The surface covered by the binder lay near the C-terminal end of the target, where a helix with exposed nonpolar side chains was bordered by charged residues on strands and loops. The target was the carboxyl transferase beta subunit of acetyl-coenzyme A carboxylase from Alphaproteobacteria.

Target sequence: MFLLYRRGRAERVSQTKTHKLPSSLKALFDGGVFTEVAVPEPLADPLQFRDQKKYPERMKAAQKATGERDAMLVAAGEIGRTPIVAAAQDFSFMGGSMGMYVGNAIIAAAEEAVKLKRPLILFSAAGGARMQEGILSLMQMPRSTVAIQMLKEAGLPYIVVLTHPTTGGVTASYAMLGDVQIAEPGALICFAGPRVIEQTIREKLPEGFQRAEYLLDHGMLDRVTARTKLREELITITRMLLRQSPAVRGDLPAPEPTAAAPAAAAKAT

The starting design was a 69-residue minibinder that met this surface with two helices and the loop between them.

Starting sequence: SEEKLEEFIKENSIFLKAKKKLIDQAMKFAEESGYGIFTEEQLEKLDPLIEEWKKSEKRAQEAYQKLIS

The predicted pose of the binder on its target:
């Protein structure tokens, strides 16, 4: 009932548009209910980077514009009554760029998933490394890879949902390490963009090169799924990978609008 | 070598086909019984597909290691 009402509008919105963090998590979790997982704070402005603005000024502006601490939120909750940990990037936060906070968030997500014995579902969206953190942002690639290896060693599923866009070091690390790789329709997914490649090889690339549909056809993705169907597919895939018997209860829980504050207040123990 | 590359391509193709077969079957069952709801009979049919996927993944990884060694 609720899902049929959203199908057409959400499908059109999800074509090439970036994903908003709070709406995405509410749409994912049963009843819109989740608990935020604490992410350790990194060292602030370790390189004292400046281009047109100082890094703390850029950080404050991004936080004000988005209402977020940084580009990744980690949450624990249920989908189809299946407990999971989710980590979601927000492209509107400095291009979703991967810095030390994002690296800490991925580690926190993996550690929480291992601790709770839950699958991790990661939603990627990034323009690349956070340039303001220089070499420290690149070190997040091996850090995040080790974190995902912890899940693999614990025998826990890791599912990646690649959203538009996913580029650079993010693609070269945690975003392509999923047991199941799902992309939104039309998403750009690449290490180097098509303009850079064409300049390097001095030839035109095929139409749709590095888009989700092209990558699906070439075996780099498992599915391309509109946002209106994404929750249903994630429930199906997670329950399959966890070998869960069906609950004899009729309908599965739908996502419902609830305030994020109750999820934070519900954090226990 | 050319032989190691051919072996990797073969094993990787088997792996990708096994994963696709598993996921396609799970989605088909979800259409029949409702998403995320598998009957016991459906789960019994998915178990060998999951095993085939994991075995073929391991063989593809082993072939890749031989190729790059």
């Amino acid at each position: 009932m609720f899902l049929l009402y959203r199908r057409g509008r959400a499908e059109r919105v999800s074509q090439t548009k970036t994903h908003k963090l709070p709406s995405s998590l509410k749409a994912l979790f049963d009843g819109g209910v989740f608990t935020e997982v604490a992410v350790p704070e990194p060292l602030a402005d370790p390189l004292q980077f400046r281009d047109q603005k100082k890094y703390p000024e850029r950080m404050k502006a991004a936080q004000k514009a988005t209402g977020e601490r940084d580009a990744m939120l980690v949450a624990a909750g249920e989908i189809g009554r299946t407990p999971i940990v989710a980590a979601a990037q927000d492209f509107s936060f400095m291009g979703g760029s991967m810095g030390m906070y994002v690296g800490n968030a991925i580690i926190a997500a993996a550690e929480e998933a291992v601790k709770l014995k839950r699958p991790l579902i990661l939603f990627s969206a990034a323009g690349g490394a956070r340039m303001q953190e220089g070499i420290l942002s690149l070190m997040q690639m091996p850090r995040s890879t080790v974190a995902i290896q912890m899940l693999k060693e614990a025998g826990l599923p890791y599912i990646v949902v690649l959203t538009h866009p996913t580029t650079g070091g993010v693609t070269a690390s945690y975003a392509m390490l999923g047991d199941v790789q799902i992309a939104e329709p039309g998403a750009l997914i690449c290490f180097a963009g098509p303009r850079v490649i064409e300049q390097t090889i001095r030839e035109k690339l095929p139409e749709g090169f590095q888009r989700a549909e092209y990558l699906l056809d070439h075996g780099m993705l498992d599915r391309v799924t509109a946002r209106t169907k994404l929750r249903e597919e994630l429930i199906t895939i997670t329950r399959m990978l966890l070998r869960q018997s069906p609950a004899v209860r009729g309908d599965l829980p739908a996502p419902e609008p609830t305030a994020a504050a109750p999820a934070a207040a519900a954090k226990a123990t | 070598s050319e032989e190691k590359l051919e072996e990797f391509i073969k094993e990787n193709s088997i792996f990708l086909k096994a994963k696709k077969k598993l996921i396609d079957q799970a989605m088909k069952f979800a259409e029949e019984s409702g998403y995320g709801i598998f009957t016991e009979e459906q789960l019994e049919k998915l178990d060998p597909l999951i095993e085939e996927w994991k075995k073929s993944e391991k063989r593809a990884q082993e072939a890749y290691q031989k190729l790059i060694s």

All structures and shifts in binding described here were computed from predicted interfaces, and none was measured. Each step altered the best design so far, called the parent. Residues numbered up to 69 below belong to the binder, and those with higher numbers to the target.

Step 1 was A30Y+Y35R. A30, on the first helix, had rested against target T236, and Y35, in the loop, against E232, I235 and L252. The pair was expected to weaken binding greatly. No reliable bound arrangement emerged. Tyrosine may have been too large for the space at position 30, but the two changes were not separated.

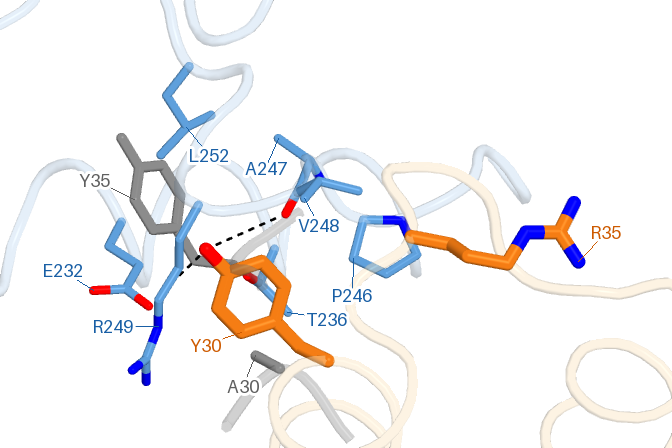
A30Y+Y35R near target E232, T236 and L252, with old side chains gray, new ones orange and target residues blue. In every panel, a dashed line is a polar contact in that particular model; the discussion ignores those that don't recur across predictions.

Step 2, E44K, reversed a charge on the second helix that had no lasting contact with the target. Per the model, it probably did not alter affinity. The lysine found no partner either, which likely explained the indifference.

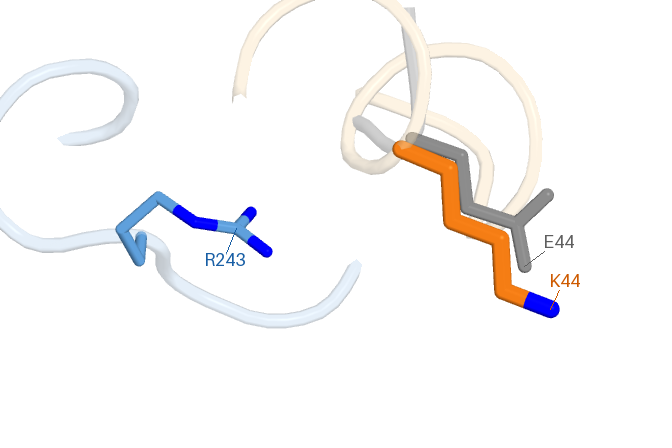
E44K, shown with target R243.

In step 3, D47A removed an aspartate that had formed a salt bridge with target R243. Predicted affinity stayed near the parent's. Alanine made no steady contact, so the bridge seemed dispensable, as ion pairs exposed to water often are.

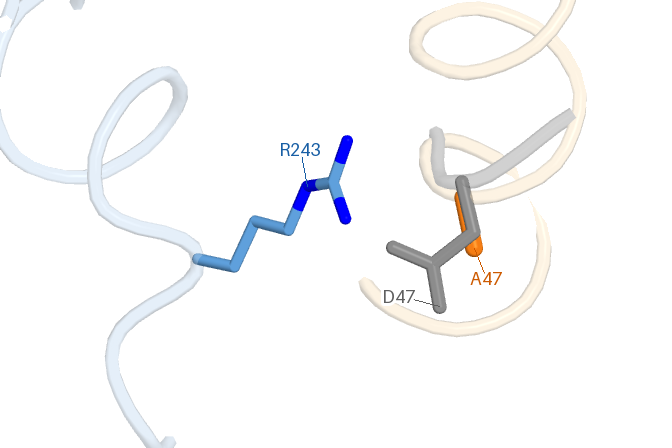
D47A, with R243 of the target.

Step 4, I50Y, replaced a second-helix isoleucine that had only grazed target M240. The change was expected to improve binding. The tyrosine lay against R243, and binder A26 gained contact with M240. A longer, flat side chain plausibly reached surface that isoleucine could not. This design became the parent.

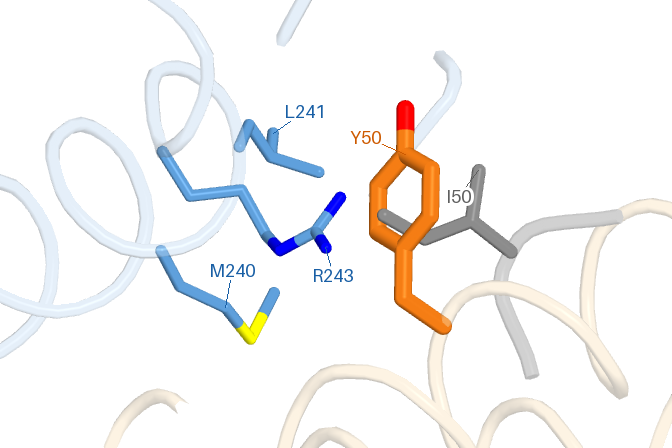
I50Y beside target M240, L241 and R243.

Step 5 was A26Q, at the first-helix alanine now touching target M240. Per the model, it probably lowered affinity sharply. The binder could not be placed with confidence, suggesting that a long polar side chain fitted poorly in this close, nonpolar contact.

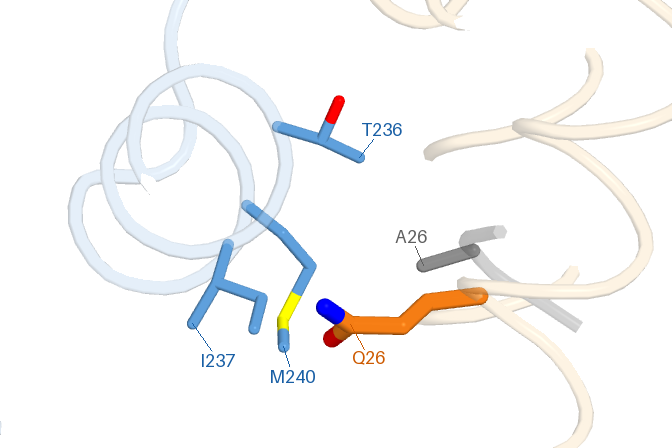
A26Q with target T236, I237 and M240.

Step 6, G36Y, changed a loop glycine whose backbone had hydrogen-bonded to target T236 and R239. Relative to the parent, predicted affinity fell. The tyrosine touched E232 and I235, but both hydrogen bonds disappeared, as did the contact of binder Y50 with R243. Glycine probably allowed a close backbone approach that a bulky residue prevented.

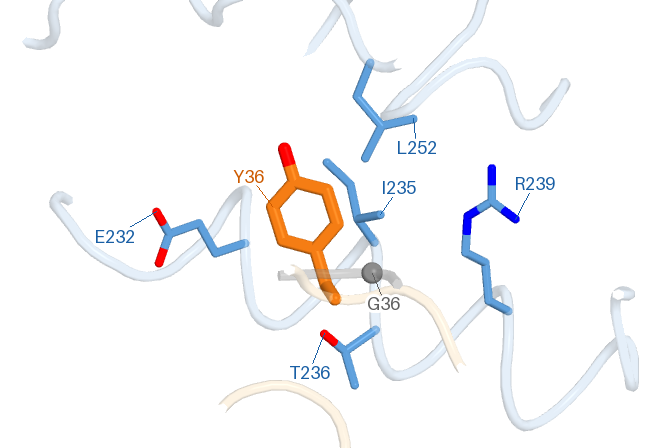
G36Y among target E232, I235, T236 and R239.

Step 7 combined K19H+G34M. K19 had formed a salt bridge with target D222 and a hydrogen bond to the backbone of D179, while G34 had no regular partner. The combination was expected to weaken binding severely, and it gave no dependable pose. Histidine, shorter and mostly neutral, was a plausible culprit, although the lost loop glycine could also have mattered.

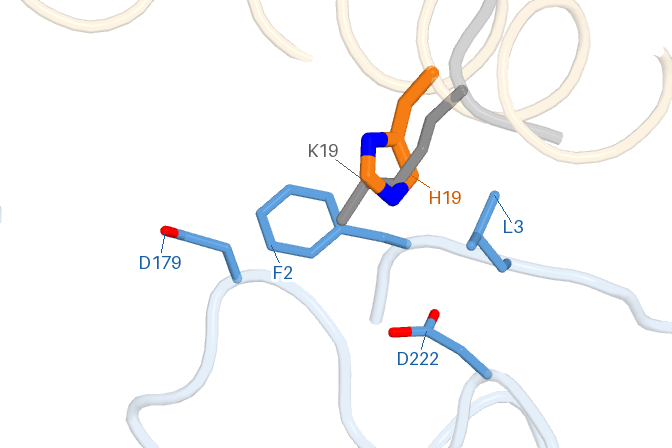
K19H near target D179 and D222.

Step 8 was L16Q+G36L. L16 had brushed target G219, and G36 had supplied the backbone bonds to T236 and R239. Per the model, the pair probably lowered affinity. Q16 only skimmed G219 and D222, while L36 exchanged the hydrogen bonds for packing against E232, I235 and L252. The resemblance to G36Y pointed to position 36, without clearing L16Q.

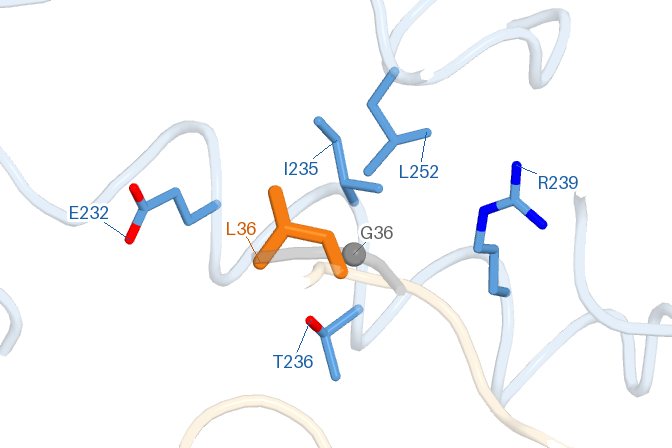
G36L with target E232, I235, T236, R239 and L252.

In step 9, Y35K replaced a tyrosine that, in this parent, leaned on target E232. Computed affinity remained around baseline. Lysine kept that packing and added a salt bridge to E232, but binder G36 lost its hydrogen bond to T236. Gain and loss may have cancelled.

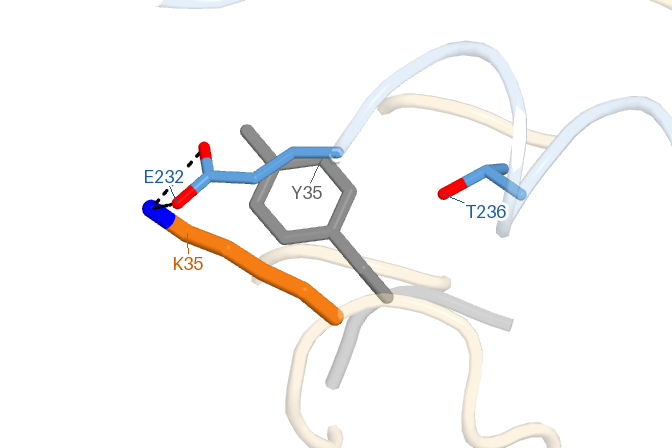
Y35K beside target E232 and T236.

Step 10, A26L+Y50R, altered the residues lying on target M240 and R243, respectively. It was expected to weaken binding. L26 reached T236, I237 and M240, but binder I23 lost V180, and M27 and A30 lost T236, as though leucine had propped the helix away. R50 touched M240 and R243 and bonded to the backbone of L241, yet brought positive charge close to R243. Crowding, repulsion or both could have been responsible.

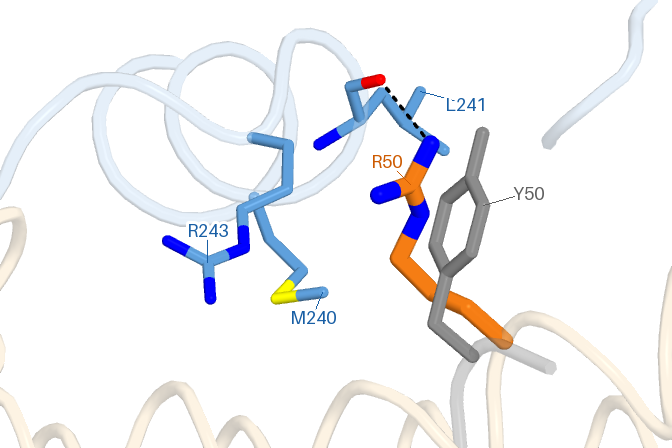
Y50R with target M240, L241 and R243.

Step 11, E40D, shortened a second-helix glutamate that had no persistent target contact. Per the model, affinity probably did not change. Aspartate also stayed unengaged and kept the same charge, so the interface presumably saw little difference.

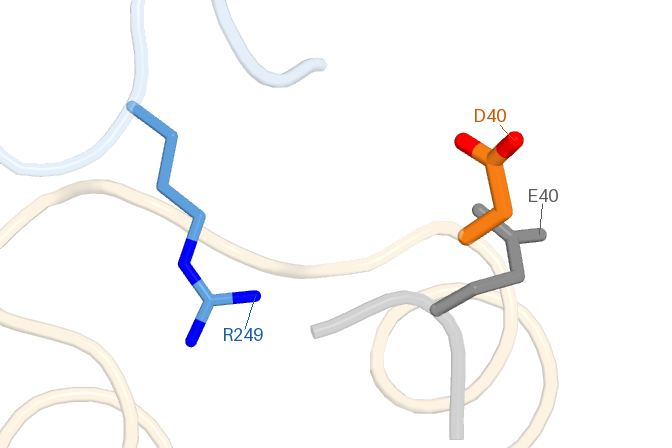
E40D, shown with target R249.

Step 12 was I23D. The isoleucine had nestled against target V180, D222 and R223. Against the parent, predicted affinity dropped steeply, and no trustworthy complex was obtained. Aspartate likely removed nonpolar packing while placing a negative charge beside that of D222.

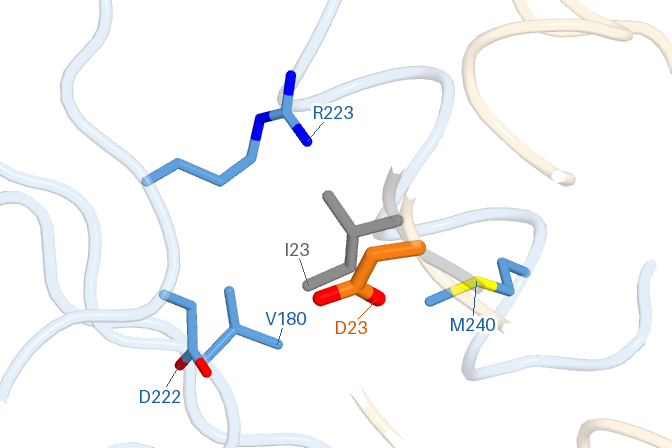
I23D among target V180, D222, R223 and M240.

In step 13, L43A trimmed a second-helix leucine with no stable hold on the target. The change was expected to leave binding as it was. Alanine did touch R243, but apparently this small contact added little. The parent still carried only I50Y.

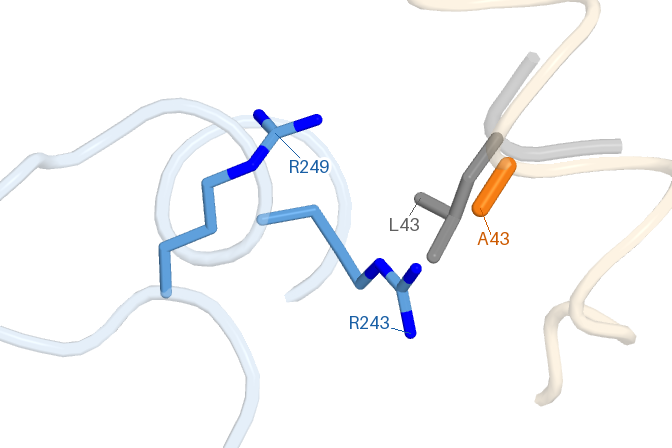
L43A with target R243 and R249.

Step 14, Y35P, returned to the loop tyrosine resting on target E232. Per the model, it probably boosted affinity. Proline packed against E232 and I235, and the binder shifted on the target. L43 met R243, D47 hydrogen-bonded to Q244, Y50 moved from R243 to Q244, and G36 lost its bond to R239. Proline restricts the backbone and may have favored a better-fitting loop shape. The change was carried forward.

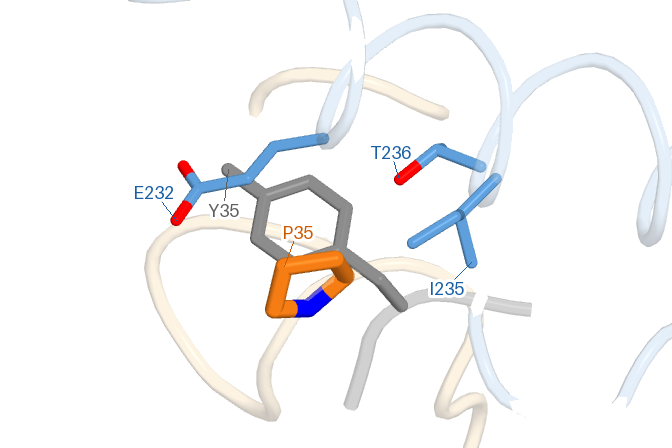
Y35P beside target E232, I235 and T236.

Step 15 was I37D+E40D. Loop residue I37 had touched target P255, whereas E40 still lacked a partner. With the parent as baseline, the pair raised predicted affinity. D37 lay against R249, formed a salt bridge and a backbone hydrogen bond with it, and bonded to the backbone of G250. D40 and the backbone of binder F38 both bonded to S245. Elsewhere, I23 gained M240 and P35 gained L252, while D47 and Y50 left Q244 and binder D24 lost a salt bridge to R223.

Short polar side chains seemed to suit this target loop. E40D alone had been neutral, but in an earlier parent, so neither change could take sole credit. Both were kept.

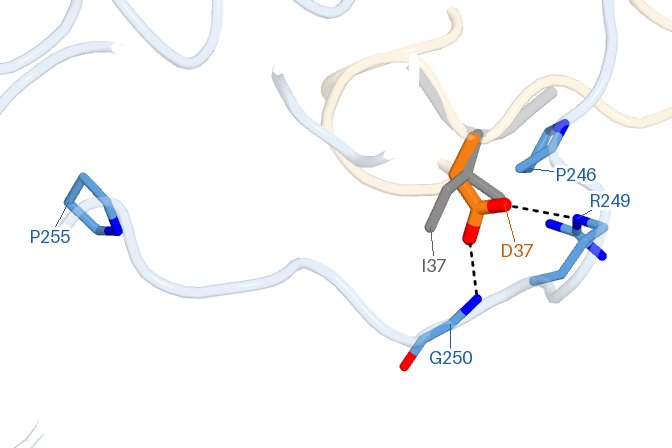
I37D with target P246, R249, G250 and P255.

Step 16, K19A, removed the lysine that engaged target D222 and the backbone of D179. It was expected to weaken binding drastically. No convincing pose remained. This single change suggested that the long, positively charged side chain anchored the first helix, consistent with the result of K19H+G34M.

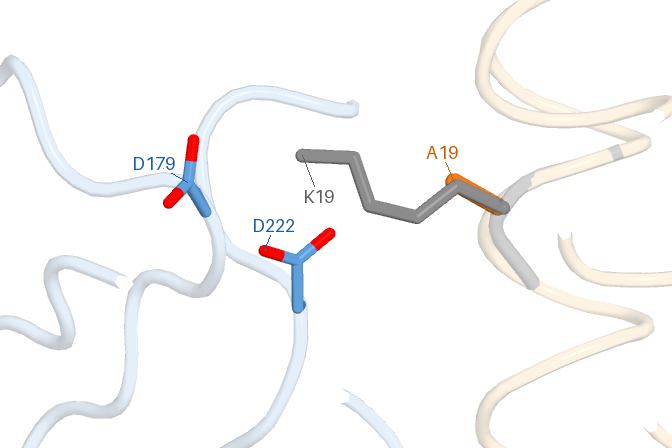
K19A, laid onto the parent's pose, with target D179 and D222.

Step 17 was M27F+D37N. M27 had packed against target R223, E233, T236 and I237, and D37 had held R249 and G250. Per the model, the pair probably left affinity unaltered, and the parent was retained. Phenylalanine kept the methionine's partners, N37 only brushed the target loop, and binder I23 lost R223. The contacts did not explain this tolerance. Either F27 compensated, or the bonds of D37 mattered less than they appeared to.

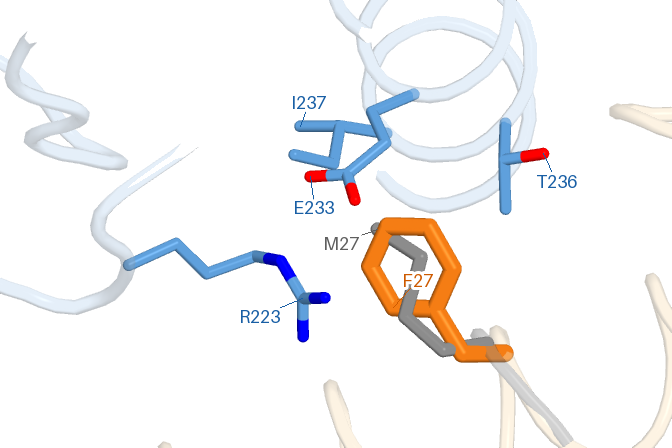
M27F among target R223, E233, T236 and I237.

The best design overall came from step 15 and carried Y35P+I37D+E40D+I50Y. Its interface was modelled with confidence, and it was predicted to bind far better than the starting design.

Final sequence: SEEKLEEFIKENSIFLKAKKKLIDQAMKFAEESGPGDFTDEQLEKLDPLYEEWKKSEKRAQEAYQKLIS

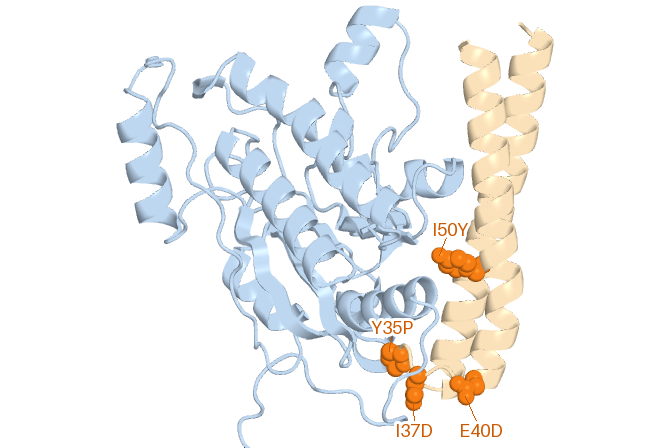
The whole final complex, with the target pale blue, the binder pale orange and the side chains that differ from the start as orange spheres.

On the binder's first helix, the predictions favored lysine at 19 for target D179 and D222, a nonpolar residue at 23 against V180 and M240, and a sizeable hydrophobic one at 27 against T236 and I237. Alanine was preferred at 26 and perhaps at 30, which was only changed in a pair. Binder L22 and F38 also covered M240, and W53 covered L241, though none of these was varied.

In the loop and second helix, the predictions favored proline at 35, glycine at 36, aspartates at 37 and 40 taken together to face target R249 and S245, and tyrosine at 50, which again lay on R243 in the final complex. Positions 43, 44 and 47 tolerated the changes tried. The things to avoid were removing the lysine at 19, putting negative charge at 23, and adding bulk at 26 or 36, where larger side chains could gain contacts of their own while predicted binding weakened.